The starting design is a 122-residue nanobody that finds no dependable position on its target, an HTH LytTR-type domain-containing protein from Jiulongibacter sediminis, so none of its contacts can be assigned. All structures and outcomes here come from computation, and none has been measured in the laboratory.

The target sequence, possibly a single domain of the protein: MRNSNTLKNPEFRKRPFEMIHVGSRTELLPSEIVLISADISYSYIHLNDGRKLLVSTNIQKLQERLLGIKEMVRVHRSHMINVKYLKTFDEKRAALKNNLSCPISRRKKINLENALNN

The starting nanobody: QVQLQESGGGSVQAGGSLKLSCAASGRVGNLLGVGWFRQAPGQDREFVATINLRGSTNYADSVKGRFTISRDNAKNTGYLQMNSLKPEDTAVYYCAAKILVEGGGGGYYEYWGQGTQVTVSS

This is the structural model for those sequences.
């Protein structure tokens, strides 16, 4: 188990990246997200509680809003995962909480490996 | 729950070889990293070798060139090949591993084995 030091700056509790806008006035904590999958110009967001949201923000824009959230990893041109909910993976696929799975591309597999090595 | 079990220890004469195994069992999702440590009687536990998820390795100076750490992801097992053994290598060898655990909310934990004795006689 790897522990990280929490910074004691009070302003960290109010930093904007803790909540992200996903479209239609909806905000989410990154910790609520299990999987993001692209659907043309829309995205599906699969939540920890089992809900599935369709949002008008494409996956590339969602990835940009999630920069700095080390648990959120782009593993495929069409998929982003939260490694907090990762159960297993192999060369081609990741299995996640809530019986979800997604492909891993050869080019983006290193992103997953980097996130897990820390 | 997950358990680590070392095996492959024993007695050999100096110059000999042994291969240690560290098998993870139970609700193992993925074996992320493996390390070997050793402790001789009356001494502090000392680092021997590590291998991470990408296969990158690191060795203590005292074993470089003689020991090789490896892993088999399909078997959730790490290995330590020990060649050109010396009496100074006599110790209890412990494996440690970072493991993704199936079930629950995901994530990984660090586990330790109970140790396996290696004895090298001159």

Residues are numbered sequentially along each chain, with no antibody numbering scheme. Each new design is made from the best so far, called the working design, and compared with it.

The first design changes the binder's Leu53 to Lys in CDR2 and Tyr109 to Phe in CDR3. Predicted affinity decreases. One substitution adds a charge and the other removes a hydroxyl, but the placement remains uncertain and their effects cannot be separated.

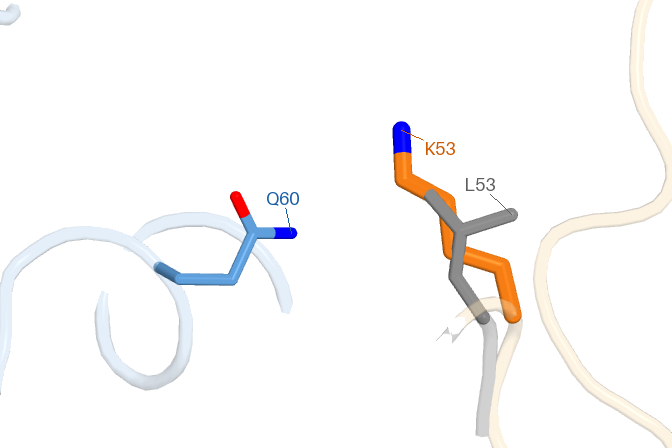
Leu53 to Lys is shown with target Gln60, with the old side chain gray, the new one orange and the target's residues blue. In every panel, a dashed line is a polar contact in that particular model; the discussion ignores those that don't recur across predictions.

Binder Leu32 to Lys in CDR1 comes together with Arg54 to Tyr in CDR2. The pair underperforms in silico. In effect a positive charge moves from one loop to the other, and no reliable contacts emerge to explain the loss.

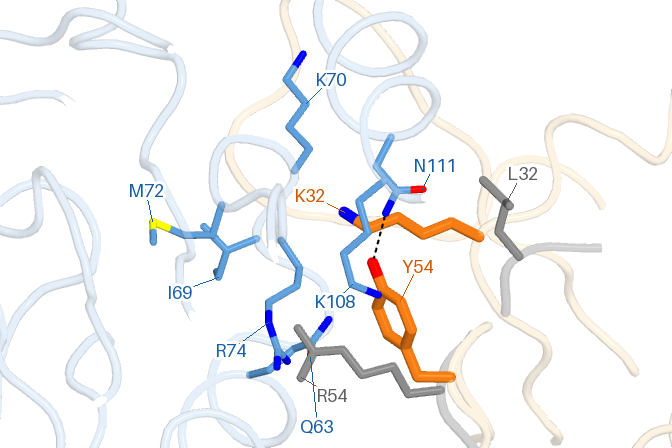
Arg54 to Tyr and Leu32 to Lys appear with target residues including Gln63, Ile69, Met72 and Arg74.

Next, binder Leu53 changes to Pro and Gly107, in CDR3, to Ala. The predicted effect is negative. Both substitutions restrict the backbone, which may be unhelpful in these loops, though the complex is too uncertain to confirm it.

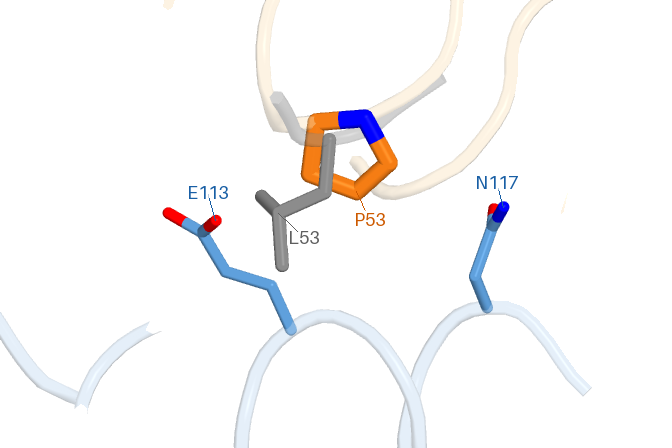
Leu53 to Pro is drawn with target Glu113 and Asn117.

Another design takes binder Leu53 to Phe and Lys98, at the base of CDR3, to Asp. It is a poorer predicted binder, again without a settled position. Lys, Pro and Phe at position 53 have each accompanied a loss, but always beside another substitution, so they only hint at a preference for leucine.

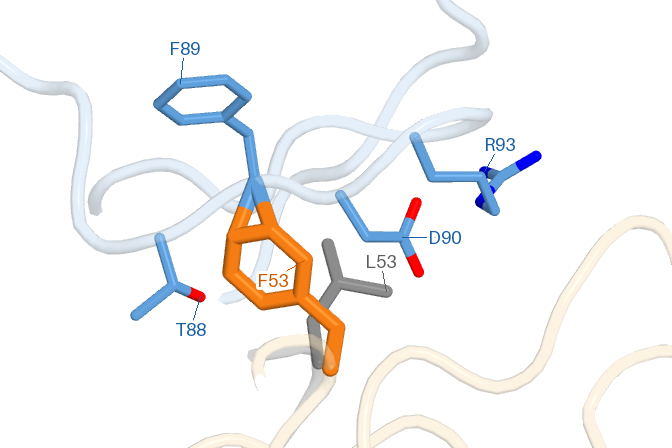
Leu53 to Phe is shown with target Thr88, Phe89, Asp90 and Arg93.

Binder Gly107 to Phe is tested alone, at the end of the glycine run in CDR3. The result is a predicted loss. The position may need glycine's small size or flexibility, which would also fit the earlier alanine design, but there are no trustworthy contacts to check.

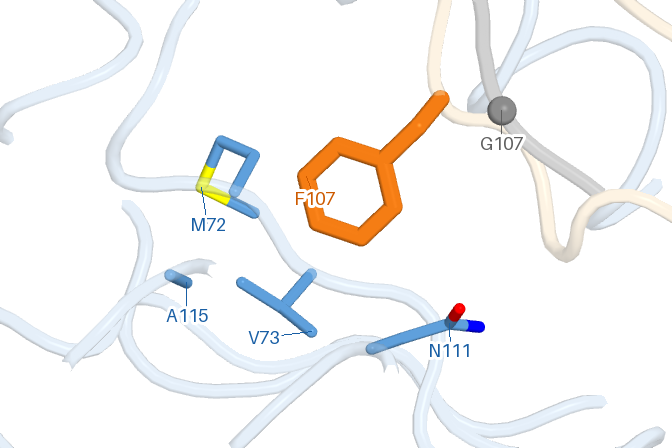
Gly107 to Phe appears with target Met72, Val73, Asn111 and Ala115.

Changing binder Leu32 to Ala and Glu110 to Leu trims a hydrophobic side chain in CDR1 and removes a negative charge from CDR3. Predicted affinity decreases. The nanobody still has no defined site, leaving the cause open.

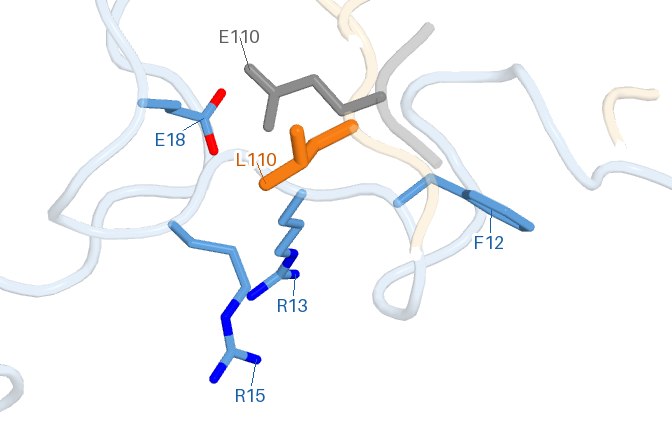
Glu110 to Leu is drawn with target Phe12, Arg13, Arg15 and Glu18.

Binder Asn30 to Ser shortens a polar side chain in CDR1. This design underperforms the starting sequence in silico. Asparagine's reach or amide group may matter, although the uncertain placement reveals no partner for it.

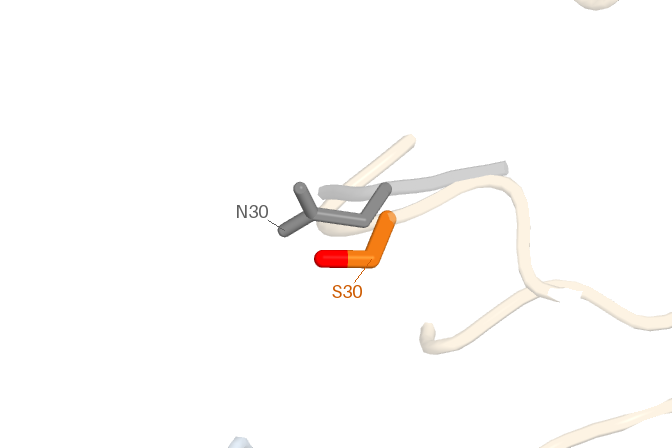
Asn30 to Ser is shown with no target residue near enough to draw.

Binder Tyr108 to Lys replaces a CDR3 aromatic ring, which has no assignable contacts, with a flexible, positively charged chain. Predicted affinity increases, and this becomes the working design. The nanobody now takes a well-defined position, with Lys108 hydrogen bonding to the backbone of target Leu116. That residue lies near the end of the target's C-terminal helix, where exposed carbonyl oxygens plausibly welcome an ammonium group.

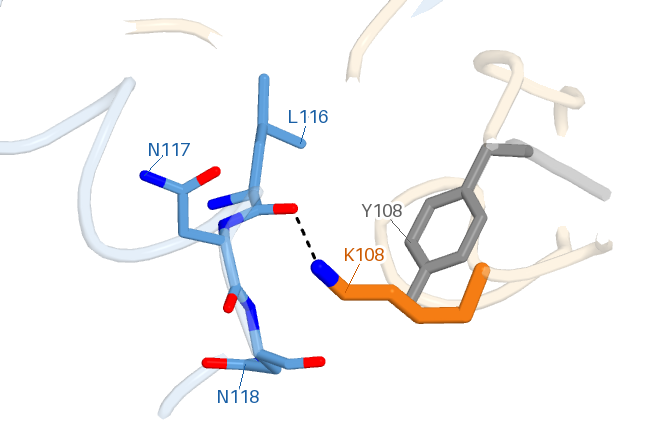
Tyr108 to Lys appears with target Leu116, Asn117 and Asn118.

On this background, binder Gly29 changes to Arg. The glycine, in CDR1, just brushes Lys87 and Thr88 on a target strand. A large predicted loss follows, and the placement becomes unreliable again. There is probably little room for a long side chain here, and a positive charge near target Lys87 may add repulsion.

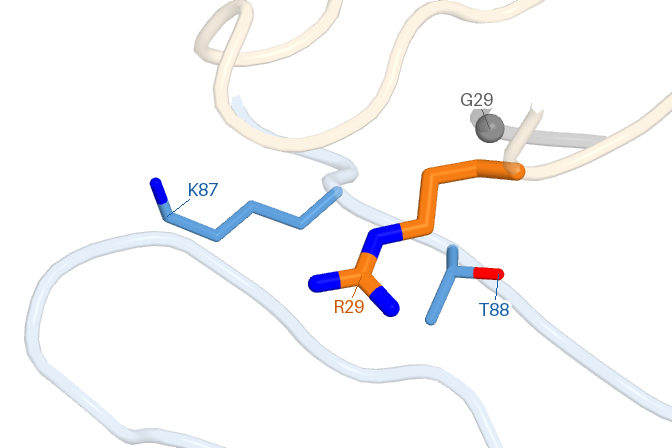
Gly29 to Arg is drawn with target Lys87 and Thr88.

The next design combines binder Asn52 to Asp in CDR2 with Gly104 to Tyr in CDR3. Asn52 grazes target Asn117, while Gly104 has no consistent partner. The combination outperforms the working design in silico, and both substitutions are kept. Asp52 still only grazes Asn117, and Tyr104 makes light contact with target Lys84. Such faint contacts do not explain the gain or show which substitution supplies it.

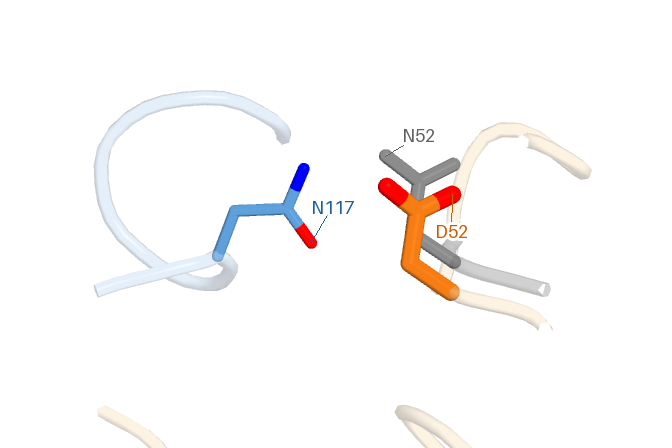
Asn52 to Asp is shown with target Asn117.

Within CDR3, Ile99 to Val is paired with Glu102 to Tyr. Ile99 makes no lasting contact, whereas Glu102 rests against target Tyr85 and Lys87. The predicted effect is positive, and both are carried forward. Val99 likewise has no regular partner, but Tyr102 lies against target Thr88 and the nanobody shifts. The backbone of binder Gly29 now hydrogen bonds to Thr88, binder Gly107 pairs backbone to backbone with target Leu86, and binder Lys108 regains a bond to the Leu116 backbone that had lapsed. A backbone bond between binder Gly103 and target Lys84 is given up. The benefit may come from this broader reseating, which cannot be assigned to either substitution alone.

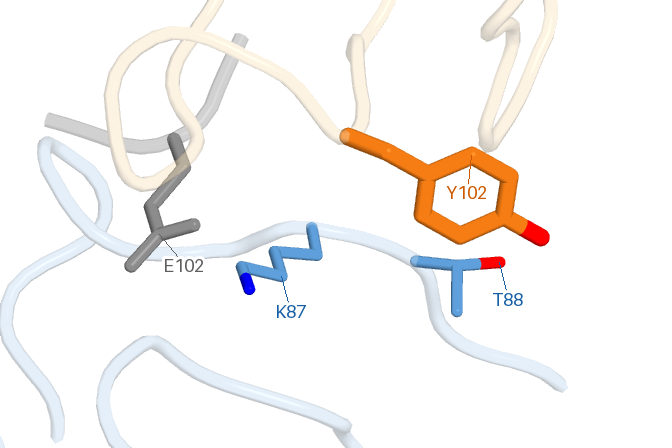
Glu102 to Tyr appears with target Lys87 and Thr88.

Binder Leu100 to Phe enlarges a CDR3 side chain that nestles against target Leu86, Lys87 and Phe89. Predicted affinity decreases sharply, and the nanobody loses its defined position. Both residues are hydrophobic, so shape is the likely issue: a rigid ring may not fit where the smaller, branched leucine does.

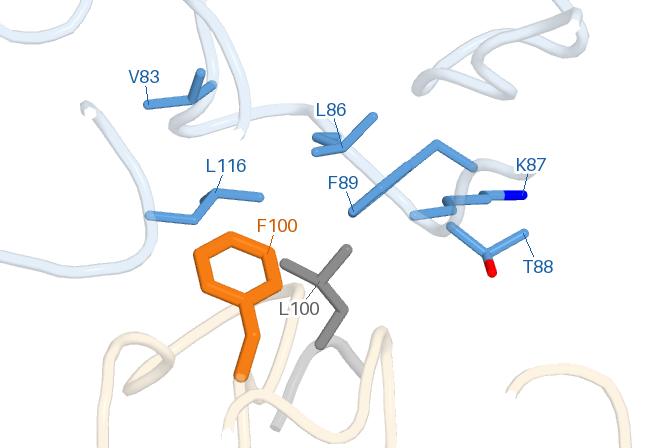
Leu100 to Phe is drawn with target Val83, Leu86, Lys87, Thr88, Phe89 and Leu116.

Binder Lys108 to Tyr restores the original residue where the lysine now hydrogen bonds to the backbones of target Leu116 and Asn118. The reversion is a poorer predicted binder, so lysine stays. Tyr108 leans on Leu116, and binder Lys98 picks up a hydrogen bond to that residue's backbone. The nanobody can therefore hold its site without Lys108 in this background, but the helix end seems better served by lysine's polar tip at this position than by a ring.

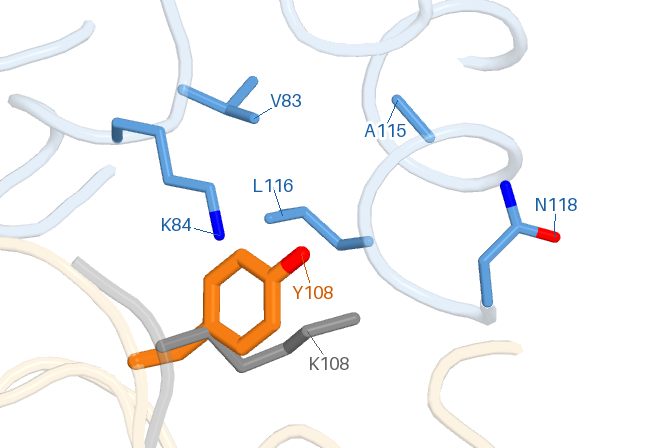
Lys108 to Tyr is shown with target Val83, Lys84, Ala115, Leu116 and Asn118.

Binder Tyr102 to His puts a smaller, more polar ring in place of the one lying on target Thr88. The predicted effect is strongly negative. His102 keeps no consistent contact and the nanobody moves, bringing its Tyr104 against target Glu71. Binder Gly107 loses its backbone bond to Leu86, and binder Lys108 lets go of Leu116 and Asn118. The tyrosine's broader surface probably helps hold the orientation in which those bonds form, consistent with the shift seen when it replaces glutamate.

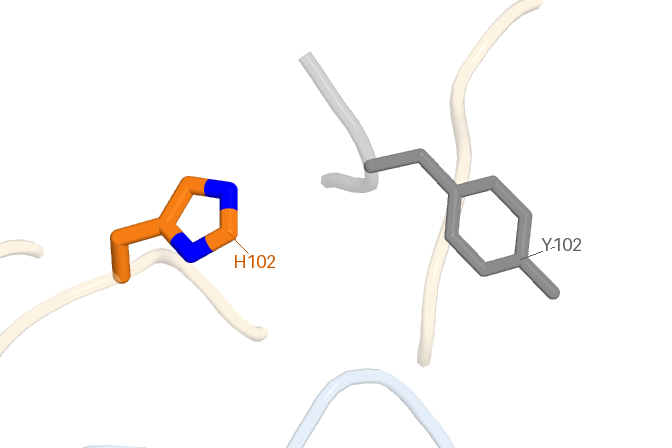
Tyr102 to His appears with no target residue within drawing distance.

Binder Asn30 to Thr alters a residue that now sits against target Thr88 and Phe89, hydrogen bonding to the former and to the backbone of the latter. This is a far poorer predicted binder, with no dependable placement. Threonine, like the serine tried earlier, offers a short hydroxyl side chain, and both results suggest that the position needs the reach and bonding pattern of asparagine's amide.

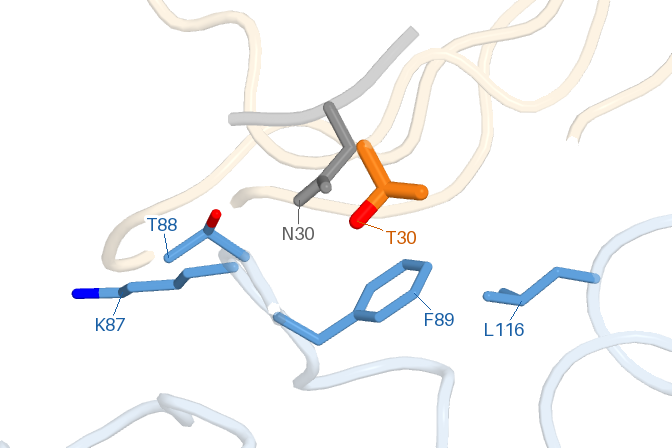
Asn30 to Thr is drawn with target Lys87, Thr88, Phe89 and Leu116.

Binder Arg54 to Lys is combined with Gly105 to Phe in CDR3. Arg54 lies along Ile110 and Glu113 of the target helix, and Gly105 skims target Lys84, Tyr85, Lys87 and Lys97. The design underperforms by a wide margin in silico. Lys54 keeps the helix contacts and adds a hydrogen bond to target Asn114, while Phe105 meets Tyr85. Elsewhere, however, binder Leu32 comes off target Leu116, and binder Gly107 loses its backbone bond to Leu86. Added bulk may distort the glycine run, though neither substitution is isolated, and the new local contacts apparently fail to repay what is lost.

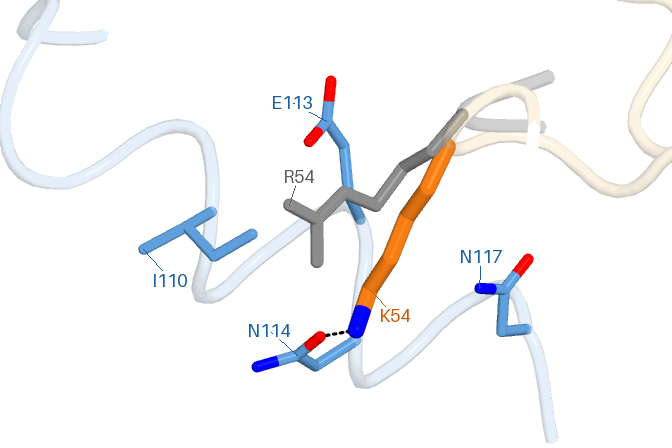
Arg54 to Lys is shown with target Ile110, Glu113, Asn114 and Asn117.

Binder Gly103 to Asp adds an acidic side chain at a CDR3 position with no stable target contact in the working design. The outcome is a predicted gain, and the substitution is kept. Asp103 has no regular partner either, so the contacts do not account for it. It might limit the loop's flexibility or complement the lysines on this face of the target from a distance.

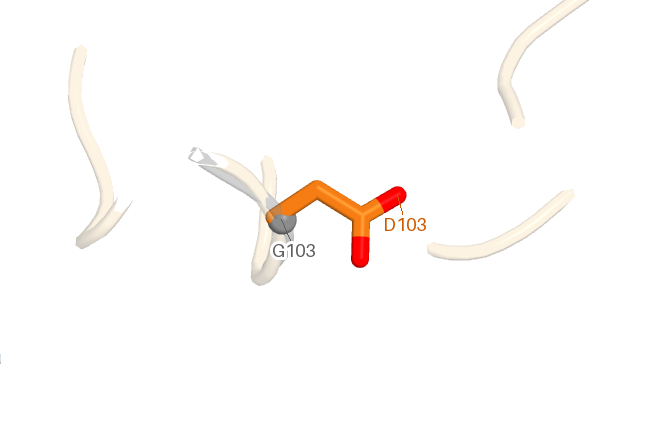
Gly103 to Asp appears with no target residue close enough to include.

That design is the best overall and a far better predicted binder than the start, with a well-defined modelled interface. It carries Asn52 to Asp, Ile99 to Val, Glu102 to Tyr, Gly103 to Asp, Gly104 to Tyr and Tyr108 to Lys.

Its sequence: QVQLQESGGGSVQAGGSLKLSCAASGRVGNLLGVGWFRQAPGQDREFVATIDLRGSTNYADSVKGRFTISRDNAKNTGYLQMNSLKPEDTAVYYCAAKVLVYDYGGGKYEYWGQGTQVTVSS

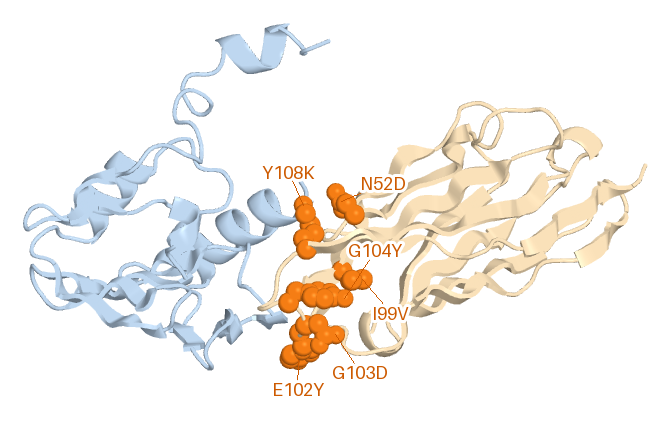
The whole final complex has the target in pale blue and the binder in pale orange, with side chains that differ from the start as orange spheres.

The predictions favor a binder that spans the target's Lys87 to Phe89 strand, the loop before it and the C-terminal helix. Along the strand, they favor a tiny residue at binder position 29, where glycine's backbone bonds to Thr88, and an amide at 30 to bond with Thr88 and the Phe89 backbone. Leucine suits binder position 100, bridging target Leu86, Lys87, Phe89 and Leu116, and tyrosine suits 102, covering Lys87 and Thr88. Glycine at 107 pairs its backbone with those of Lys84 and Leu86 in the target loop, and aspartate is preferred to glycine at 103 despite having no steady partner.

On the helix, the clearest preference is for lysine at binder position 108, bonding to the backbone of target Leu116. The final model also places binder Leu32 against Leu116, and binder Leu53 against Phe89, Glu113 and Leu116. Binder Asp52 and the Leu53 backbone hydrogen bond to target Asn117, while binder Arg54 rests on Ile110 and forms a salt bridge with Glu113. This suggests hydrophobic side chains at 32 and 53, a polar one at 52 and a positive one at 54, although none of these positions is tested alone.

The predictions disfavor bulk at binder positions 29 and 107, and even mild-looking exchanges along the strand: Asn30 to Thr, Leu100 to Phe and Tyr102 to His each bring a large predicted loss. They also weigh against new side-chain contacts that come at the cost of the backbone hydrogen bonds between CDR3 and the target.